Antibody Fv substitutions against an ArsR family transcriptional regulator

The target is an ArsR family transcriptional regulator from Candidatus Woesearchaeota archaeon.

Target sequence: MPKIGEKKIKKIKEEVLALLYDSPMNPLFTSKIADEIIRDEEFTLKILKELYTDGLINEIKTNQTGREFLARRKWTLKPTVYAQYKQLINH

Starting Fv, numbered sequentially along each chain: VH: QVQLQQSAAELARPGASVKMSCKASGYTFTDYHMHWIKQRPGQGLEWIGYIFLELDSAEYNQKFRDKTTLTADKSSSTAYMQLSSLTSEDSAVYYCARLTDDGLTFVYWGQGTLVTVSA VL: QAVVTQESALTTSPGETVTLTCRSSTGPEVNFNFANWVQEKPDHLFTGLIGGTNYRFPGVPARFSGSLIGDKAALTITGAQTEDEAIYFCALNILFNRVFGGGTKLTVL

Predicted starting complex, target first:
């Protein structure tokens, strides 16, 4: 794959992290994230899976009773990633 | 059960390129990053980057961005790393490695590919 | 950019408790929950020990534990054994990057 496409993917990942940073107490649905970055949900889910496998975000699959949200997933930054991000942007 | 099998040692001249492989088995190849790590004698480990097949995307340590190209072949469950414009600084052992499911621990390592660059 | 610092070498004896440390130049808040520890034994034999600062990977001996001490991540070997003589690398996840420390050579005499 060309490195130019990789630069676009990295920018989109940064946009998603910024969006989640701005919503630290309220996990966002995949659909909400997709709307904010102006991409379809399938692509957005692939971005989110990459951020998840990189250890940057948490996936919320269950409600308060532990039941899984089978059709919809919510996402939030890990607390320690929030702290890292805050330090980076406050320079 | 997870296994990462790397290609044989490479002997190369300065200015050449080499391409090494890492064949994965025991898990769903496209669900995980494949990381690459450099170890020079007497030097520590350096993270090179990873490839994520769901997006055909790679992330690079800036130090290696112009030195390395990470690719993969989904059908053979094989990741590749190409080193270009070789110098003596590129003589090292190169590892592929996979993290745990939570992305936190380099738990699965290949056996390493030795690259020797000599005039 | 972040620099990860480890002791270059430590010496201990069988049965003793030894603690290896790992610090990031980016400060204590960025050291939390991202430290992982890898052991290198002779012949380039790498084993992941600890991830997420304190999670011991299954199959790793219980004498290995991870923690935070002040502004550092720590790997503690309680009751060191001669087979623990190895090089120990700390790695920190810093956003999209992984940064390894220089490694600590542990000698068990």
């Amino acid at each position: 794959m060309p490195k130019i496409g990789e630069k676009k993917i990295k920018k989109i990942k940064e946009e998603v992290l910024a969006l989640l940073y701005d919503s630290p107490m309220n996990p966002l649905f995949t659909s909400k994230i997709a709307d904010e970055i102006i991409r379809d949900e399938e692509f957005t889910l692939k971005i989110l899976k990459e951020l998840y496998t990189d250890g940057l975000i948490n996936e919320i699959k269950t409600n308060q009773t532990g039941r899984e949200f089978l059709a919809r997933r919510k996402w939030t930054l890990k607390p320690t990633v929030y702290a890292q991000y805050k330090q980076l942007i406050n320079h | 059960q997870v296994q990462l099998q790397q290609s044989a040692a490479e002997l190369a001249r300065p200015g050449a390129s080499v391409k090494m492989s890492c064949k994965a088995s025991g898990y769903t190849f496209t669900d995980y990053h494949m990381h690459w790590i450099k170890q020079r004698p007497g030097q520590g480990l350096e993270w090179i980057g990873y490839i994520f097949l769901e997006l055909d995307s790679a992330e690079y340590n800036q130090k290696f961005r112009d030195k390395t190209t990470l690719t993969a072949d989904k059908s053979s469950s094989t990741a590749y790393m190409q080193l270009s414009s070789l110098t003596s600084e590129d003589s090292a052992v190169y590892y592929c490695a996979r993290l745990t499911d939570d992305g936190l621990t380099f738990v699965y390592w290949g056996q390493g590919t030795l690259v020797t660059v000599s005039a | 950019q972040a620099v990860v610092t480890q002791e270059s070498a430590l010496t201990t004896s069988p049965g003793e408790t030894v603690t290896l440390t790992c610090r990031s130049s980016t400060g204590p808040e960025v050291n939390f929950n991202f430290a992982n520890w890898v052991q290198e034994k002779p012949d380039h034999l790498f084993t992941g020990l600890i991830g997420g600062t304190n999670y011991r990977f299954p199959g790793v001996p219980a004498r290995f534990s991870g923690s935070l001490i002040g502004d550092k991540a720590a790997l503690t070997i309680t009751g060191a054994q001669t087979e623990d003589e190895a090089i120990y690398f700390c790695a920190l996840n810093i956003l999209f990057n992984r940064v390894f420390g220089g490694g600590t050579k542990l000698t068990v005499l």

All structures and binding outcomes here are computational predictions, and none has been measured.

Design 1. The substitutions are VL F32→L/F96→L. VL F32 grazes target T80, while VL F96 lies against target K13, E14, L17 and L56. The binder bearing both is predicted to underperform the starting Fv, which remains the incumbent. No reliable bound arrangement emerges. Leucine may fill the site at VL 96 less well than an aromatic ring, but the two substitutions are not tested separately.

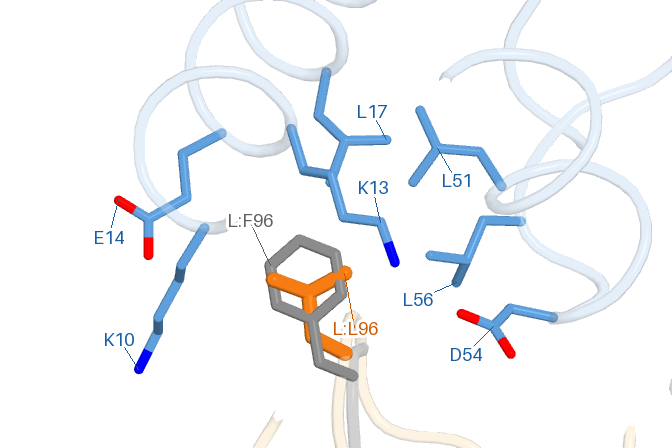
VL F96→L near target K13, E14, L17 and L56, with the old side chain gray, the new one orange and target residues blue. The close-ups each come from a single predicted structure, whose polar contacts are dashed; the text counts only contacts that most of the models share.

Design 2. In VH H33→Y/VL I94→N, the histidine contacts target E50, T53 and D54 and hydrogen-bonds to T53, while the isoleucine only brushes Q84. Following these substitutions, the target is expected to be bound worse than by the incumbent, which stays. The variant's placement is uncertain. Tyrosine could crowd the target helix, or asparagine could unsettle CDR-L3.

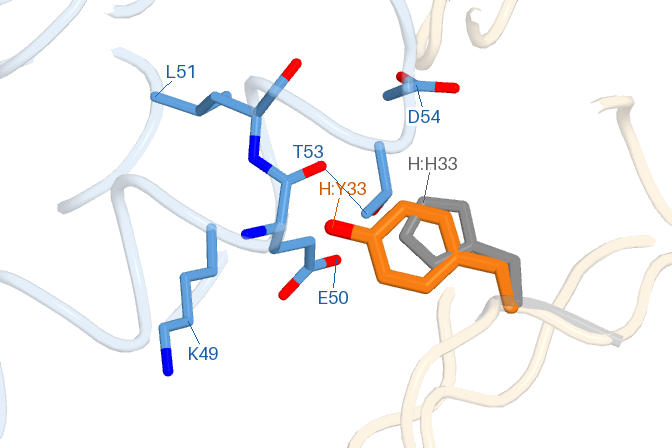
VH H33→Y, overlaid on the earlier pose, near target E50, T53 and D54.

Design 3. VL F34→N replaces a CDR-L1 ring that rests on target T80 and V81. Predicted binding goes up, and this design becomes the incumbent. The asparagine only skims target Q84, but VH Y50 gains packing against target E50, and VL F96 reaches target L51. Removing the ring probably lets other parts of the Fv settle closer.

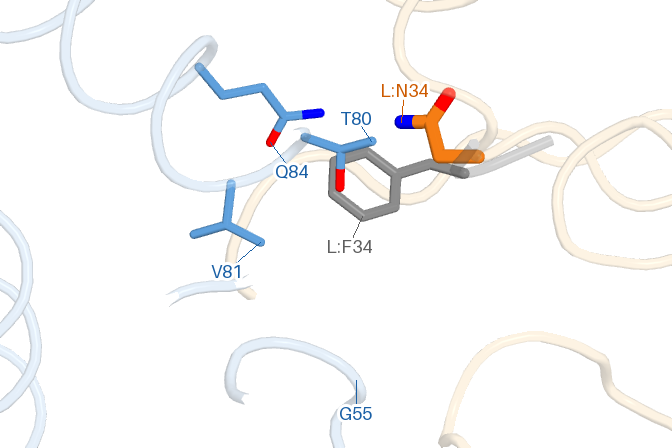
VL F34→N near target T80, V81 and Q84.

Design 4. VH H35→V/VL F96→N changes a histidine at the fringe of target D54 and the ring contacting target K10, K13, E14, L17, L51 and L56. This variant is predicted to bind far worse than the incumbent and is dropped. Its contacts cannot be assigned reliably. A small amide is plausibly a poor match for the target's leucines, though the VH substitution may also contribute.

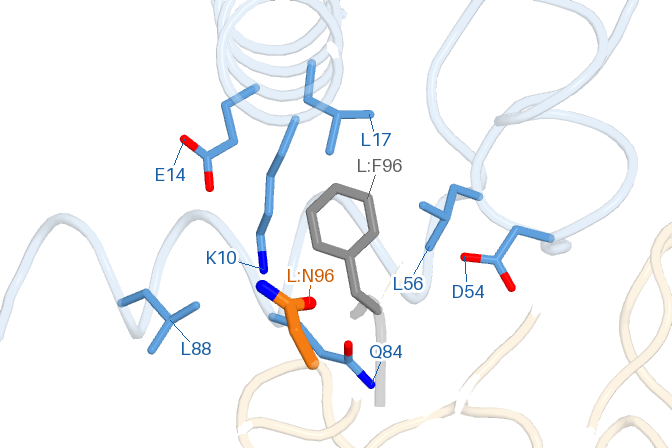
VL F96→N, overlaid on the earlier pose, near target K10, E14, L17 and L56.

Design 5. VL L95→I alters a CDR-L3 residue that meets target Q84 through packing and a backbone hydrogen bond. Swapped into the incumbent, it boosts predicted binding and is carried forward. Isoleucine keeps both interactions and adds target V81 and Y85. Branching nearer the backbone appears to fit this helical surface better while keeping the side chain hydrophobic.

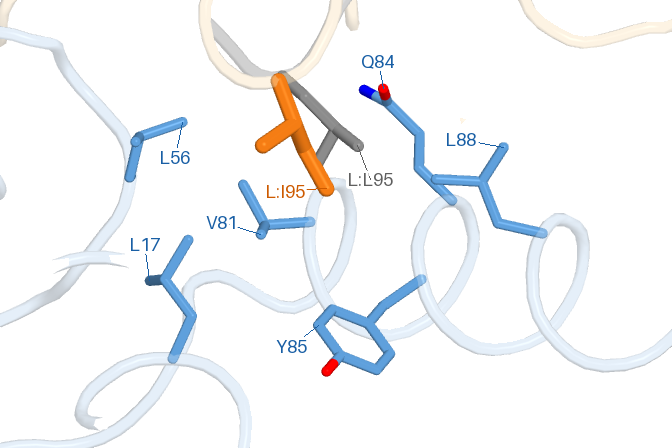
VL L95→I near target V81, Q84 and Y85.

Design 6. VL F96→Y adds a hydroxyl to the ring lying among target K10, K13, E14, L17, L51 and L56. The substitution greatly weakens modelled binding, so the incumbent stands. Tyrosine retains only K10 and E14, and VL F32 loses its packing against target T80 and A83. The leucine patch likely cannot accommodate the hydroxyl's polarity or added length.

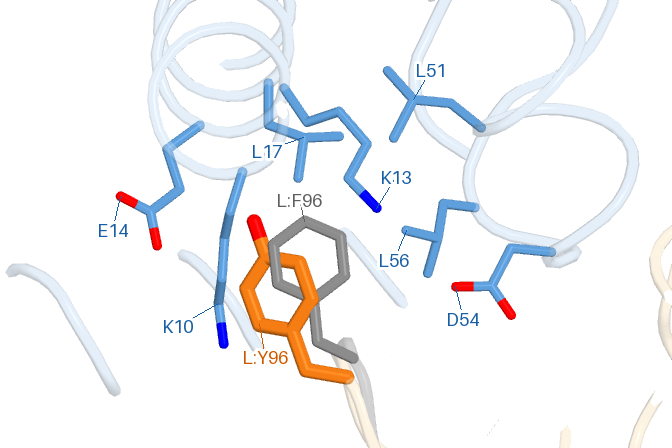
VL F96→Y near target K10, E14, L17, L51 and L56.

Design 7. VH F52→D/VL F32→I replaces two rings, the first lying along target K49 and E50 and the second against T80 and A83. The binder bearing them is predicted to fall far short of the incumbent, and neither is kept. There is no dependable model of the complex. Aspartate would give up packing and put negative charge beside target E50, a possible cause that cannot be separated from the VL change.

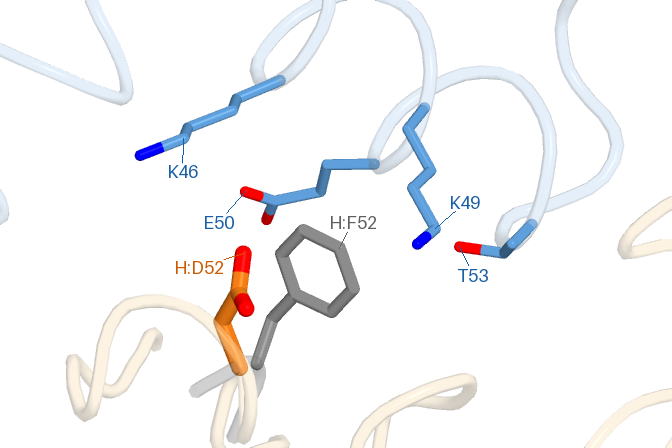
VH F52→D, overlaid on the earlier pose, near target K49 and E50.

Design 8. In VH L55→R/VL F96→K, the leucine contacts target I9, F43, K46, I47 and E50, and the phenylalanine occupies its site around target L17, L51 and L56. Following these substitutions, the target is expected to be bound far worse, and the incumbent is retained. The binding geometry is unresolved. Each substitution brings a charge to a partly hydrophobic surface, where shedding water would probably be costly despite nearby glutamates.

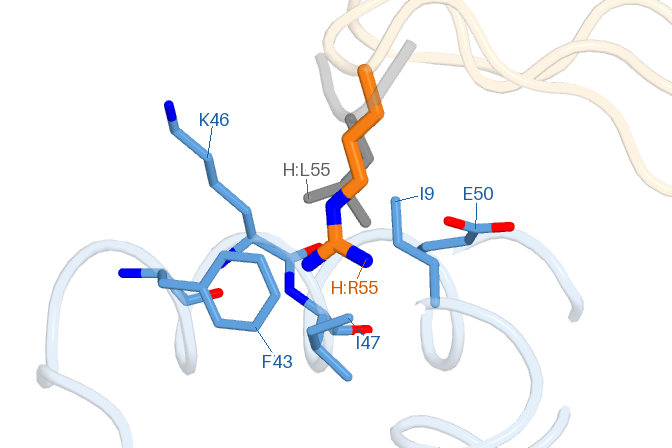
VH L55→R, overlaid on the earlier pose, near target I9, F43, I47 and E50.

Design 9. VL I95→Q replaces the isoleucine that fits against target V81, Q84 and Y85. Computed binding goes down sharply, and isoleucine stays. The variant cannot be placed with confidence. With leucine ranking below isoleucine and glutamine far below it, the site seems to reward both hydrophobicity and a particular shape.

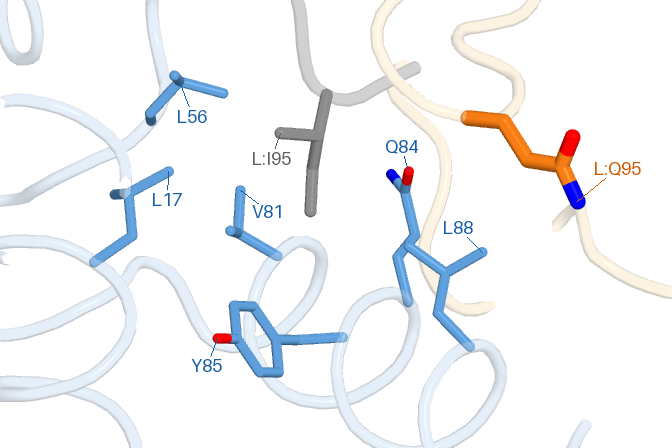
VL I95→Q, overlaid on the earlier pose, near target V81, Q84 and Y85.

Design 10. The substitutions are VH Y50→L/VL N93→G. The tyrosine hydrogen-bonds to target K13 and E50 and leans on E50 and D54, while the asparagine makes a backbone hydrogen bond to Q84. This variant is predicted to bind far worse than the incumbent and is set aside. No trustworthy contacts are available. Leucine lacks the hydroxyl for those polar partners and glycine may loosen CDR-L3, so either could be responsible.

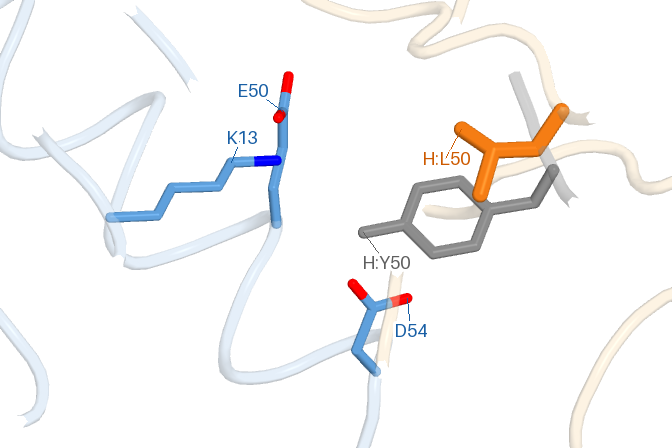
VH Y50→L near target K13, E50 and D54.

Design 11. VH F52→L/G103→L changes the ring on target K49 and E50 and a CDR-H3 glycine that lightly touches target T53, D54 and G55. Swapped into the incumbent, the pair severely impairs predicted binding and is not kept. No clear binding mode emerges. Leucine may be a poor replacement for the flat ring at VH 52, or too bulky at VH 103.

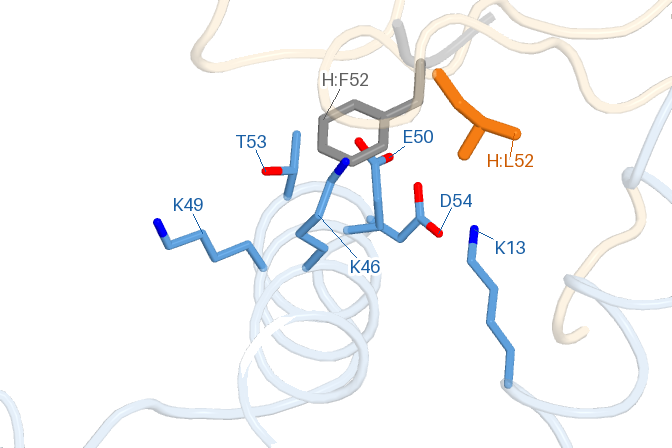
VH F52→L near target K46, K49, E50 and T53.

Design 12. In VH H33→A/A58→T, the histidine sits against target E50, T53 and D54, hydrogen-bonding to T53 and the E50 backbone, while the alanine hardly reaches E6. The pair strengthens predicted binding and enters the incumbent. VH T58 hydrogen-bonds to target E6, and VH A33 has no consistent contact. Elsewhere, VH D102 gains packing against target Y52, and VL N93 bonds to the target D54 backbone. VH Y50 loses its bond to target K13, and VH L55 leaves target I9 and E50. The gain may reflect the threonine's bond, a reseating allowed by the smaller alanine, or both.

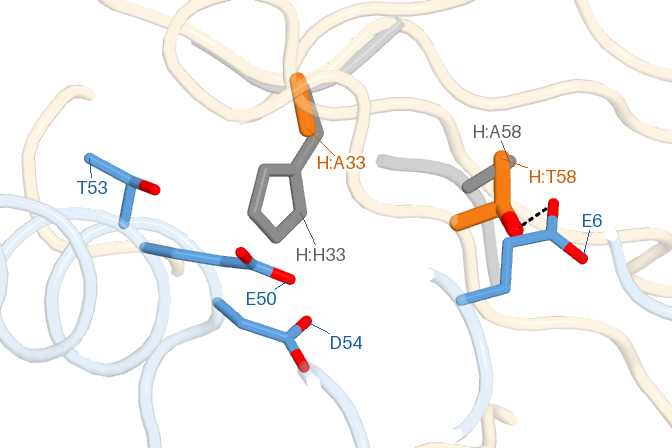
VH H33→A/A58→T near target E6, E50, T53 and D54.

Design 13. VH L55→I/G103→I alters the leucine on target F43, K46 and I47 and the glycine that skims target Y52 through G55. The binder bearing both is predicted to underperform the incumbent by a wide margin and is discarded. Its position on the target is uncertain. As in design 11, a bulky residue replaces VH G103, suggesting a need for space or backbone flexibility there, although neither design isolates that change.

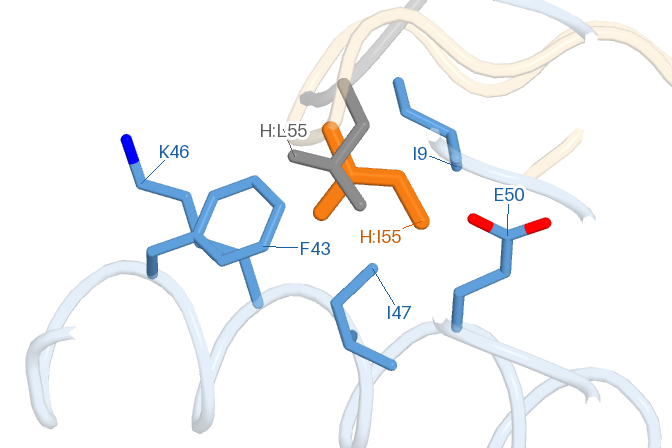
VH L55→I, overlaid on the earlier pose, near target F43, K46 and I47.

Design 14. In VH D102→V/VL F32→T, the aspartate rests against target Y52 and the phenylalanine now makes a backbone hydrogen bond to T80. Following these substitutions, the target is expected to be bound about as well as by the incumbent, which stays. Valine keeps the Y52 contact, while threonine only grazes T80. Neither original side chain seems essential, unless opposing effects cancel.

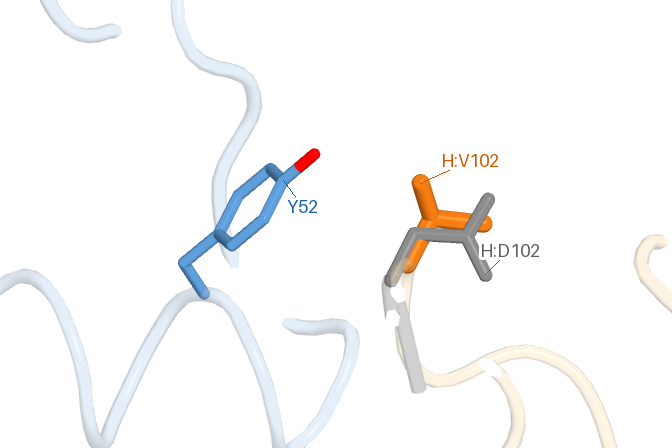
VH D102→V beside target Y52.

Design 15. VH D102→N/L104→E changes the aspartate on target Y52 and a leucine in marginal contact with target K78. Predicted binding goes up, and both are carried forward. VH N102 keeps the Y52 contact and adds a backbone hydrogen bond to K78, while VH E104 forms a salt bridge with that lysine. Moving the negative charge along CDR-H3 plausibly positions it better for K78, though the credit belongs to the pair.

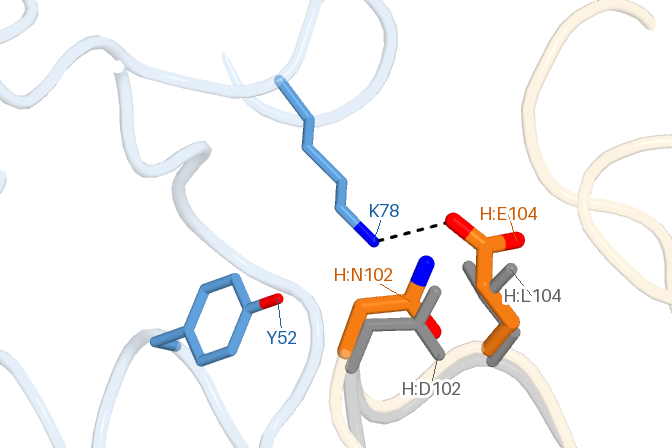
VH D102→N/L104→E near target Y52 and K78.

The best overall is design 15, which carries VH H33→A/A58→T/D102→N/L104→E and VL F34→N/L95→I. It has a confidently modelled interface and is predicted to bind far better than the starting Fv.

Final sequence: VH: QVQLQQSAAELARPGASVKMSCKASGYTFTDYAMHWIKQRPGQGLEWIGYIFLELDSTEYNQKFRDKTTLTADKSSSTAYMQLSSLTSEDSAVYYCARLTDNGETFVYWGQGTLVTVSA VL: QAVVTQESALTTSPGETVTLTCRSSTGPEVNFNNANWVQEKPDHLFTGLIGGTNYRFPGVPARFSGSLIGDKAALTITGAQTEDEAIYFCALNIIFNRVFGGGTKLTVL

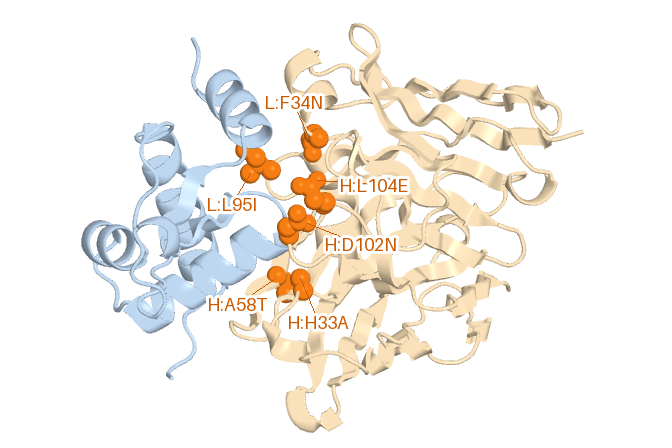
The whole final complex, with the target pale blue, the binder pale orange and side chains that differ from the start as orange spheres.

Against this target, the predictions favor hydrophobic anchors in CDR-L3: phenylalanine at VL 96 against target L17, L51 and L56, and isoleucine at VL 95 against target V81, Q84 and Y85. Single substitutions support both, as they do asparagine over phenylalanine at VL 34. Nearby, VL N93 and R98 hydrogen-bond to the target D54 backbone, and R98 also pairs with its charge.

The VH preferences are less certain because they rest on paired substitutions and modelled contacts. The favored design keeps aromatic rings at VH 50 and 52 around target E50, and leucine at VH 55 on target F43 and I47. It has small residues at VH 33 and 103, and a hydroxyl at VH 58 for target E6. Acidic side chains meet the target's lysines: VH D31 and E54 pair with K49, VH D56 with K3, VH E59 with K10 and K13, and VH E104 with K78.

The predictions argue against polar side chains at the VL anchors, even tyrosine at VL 96. More tentatively, they disfavor charge at VH 52 or 55, loss of either CDR-H2 interface ring, and added bulk at VH 33 or 103.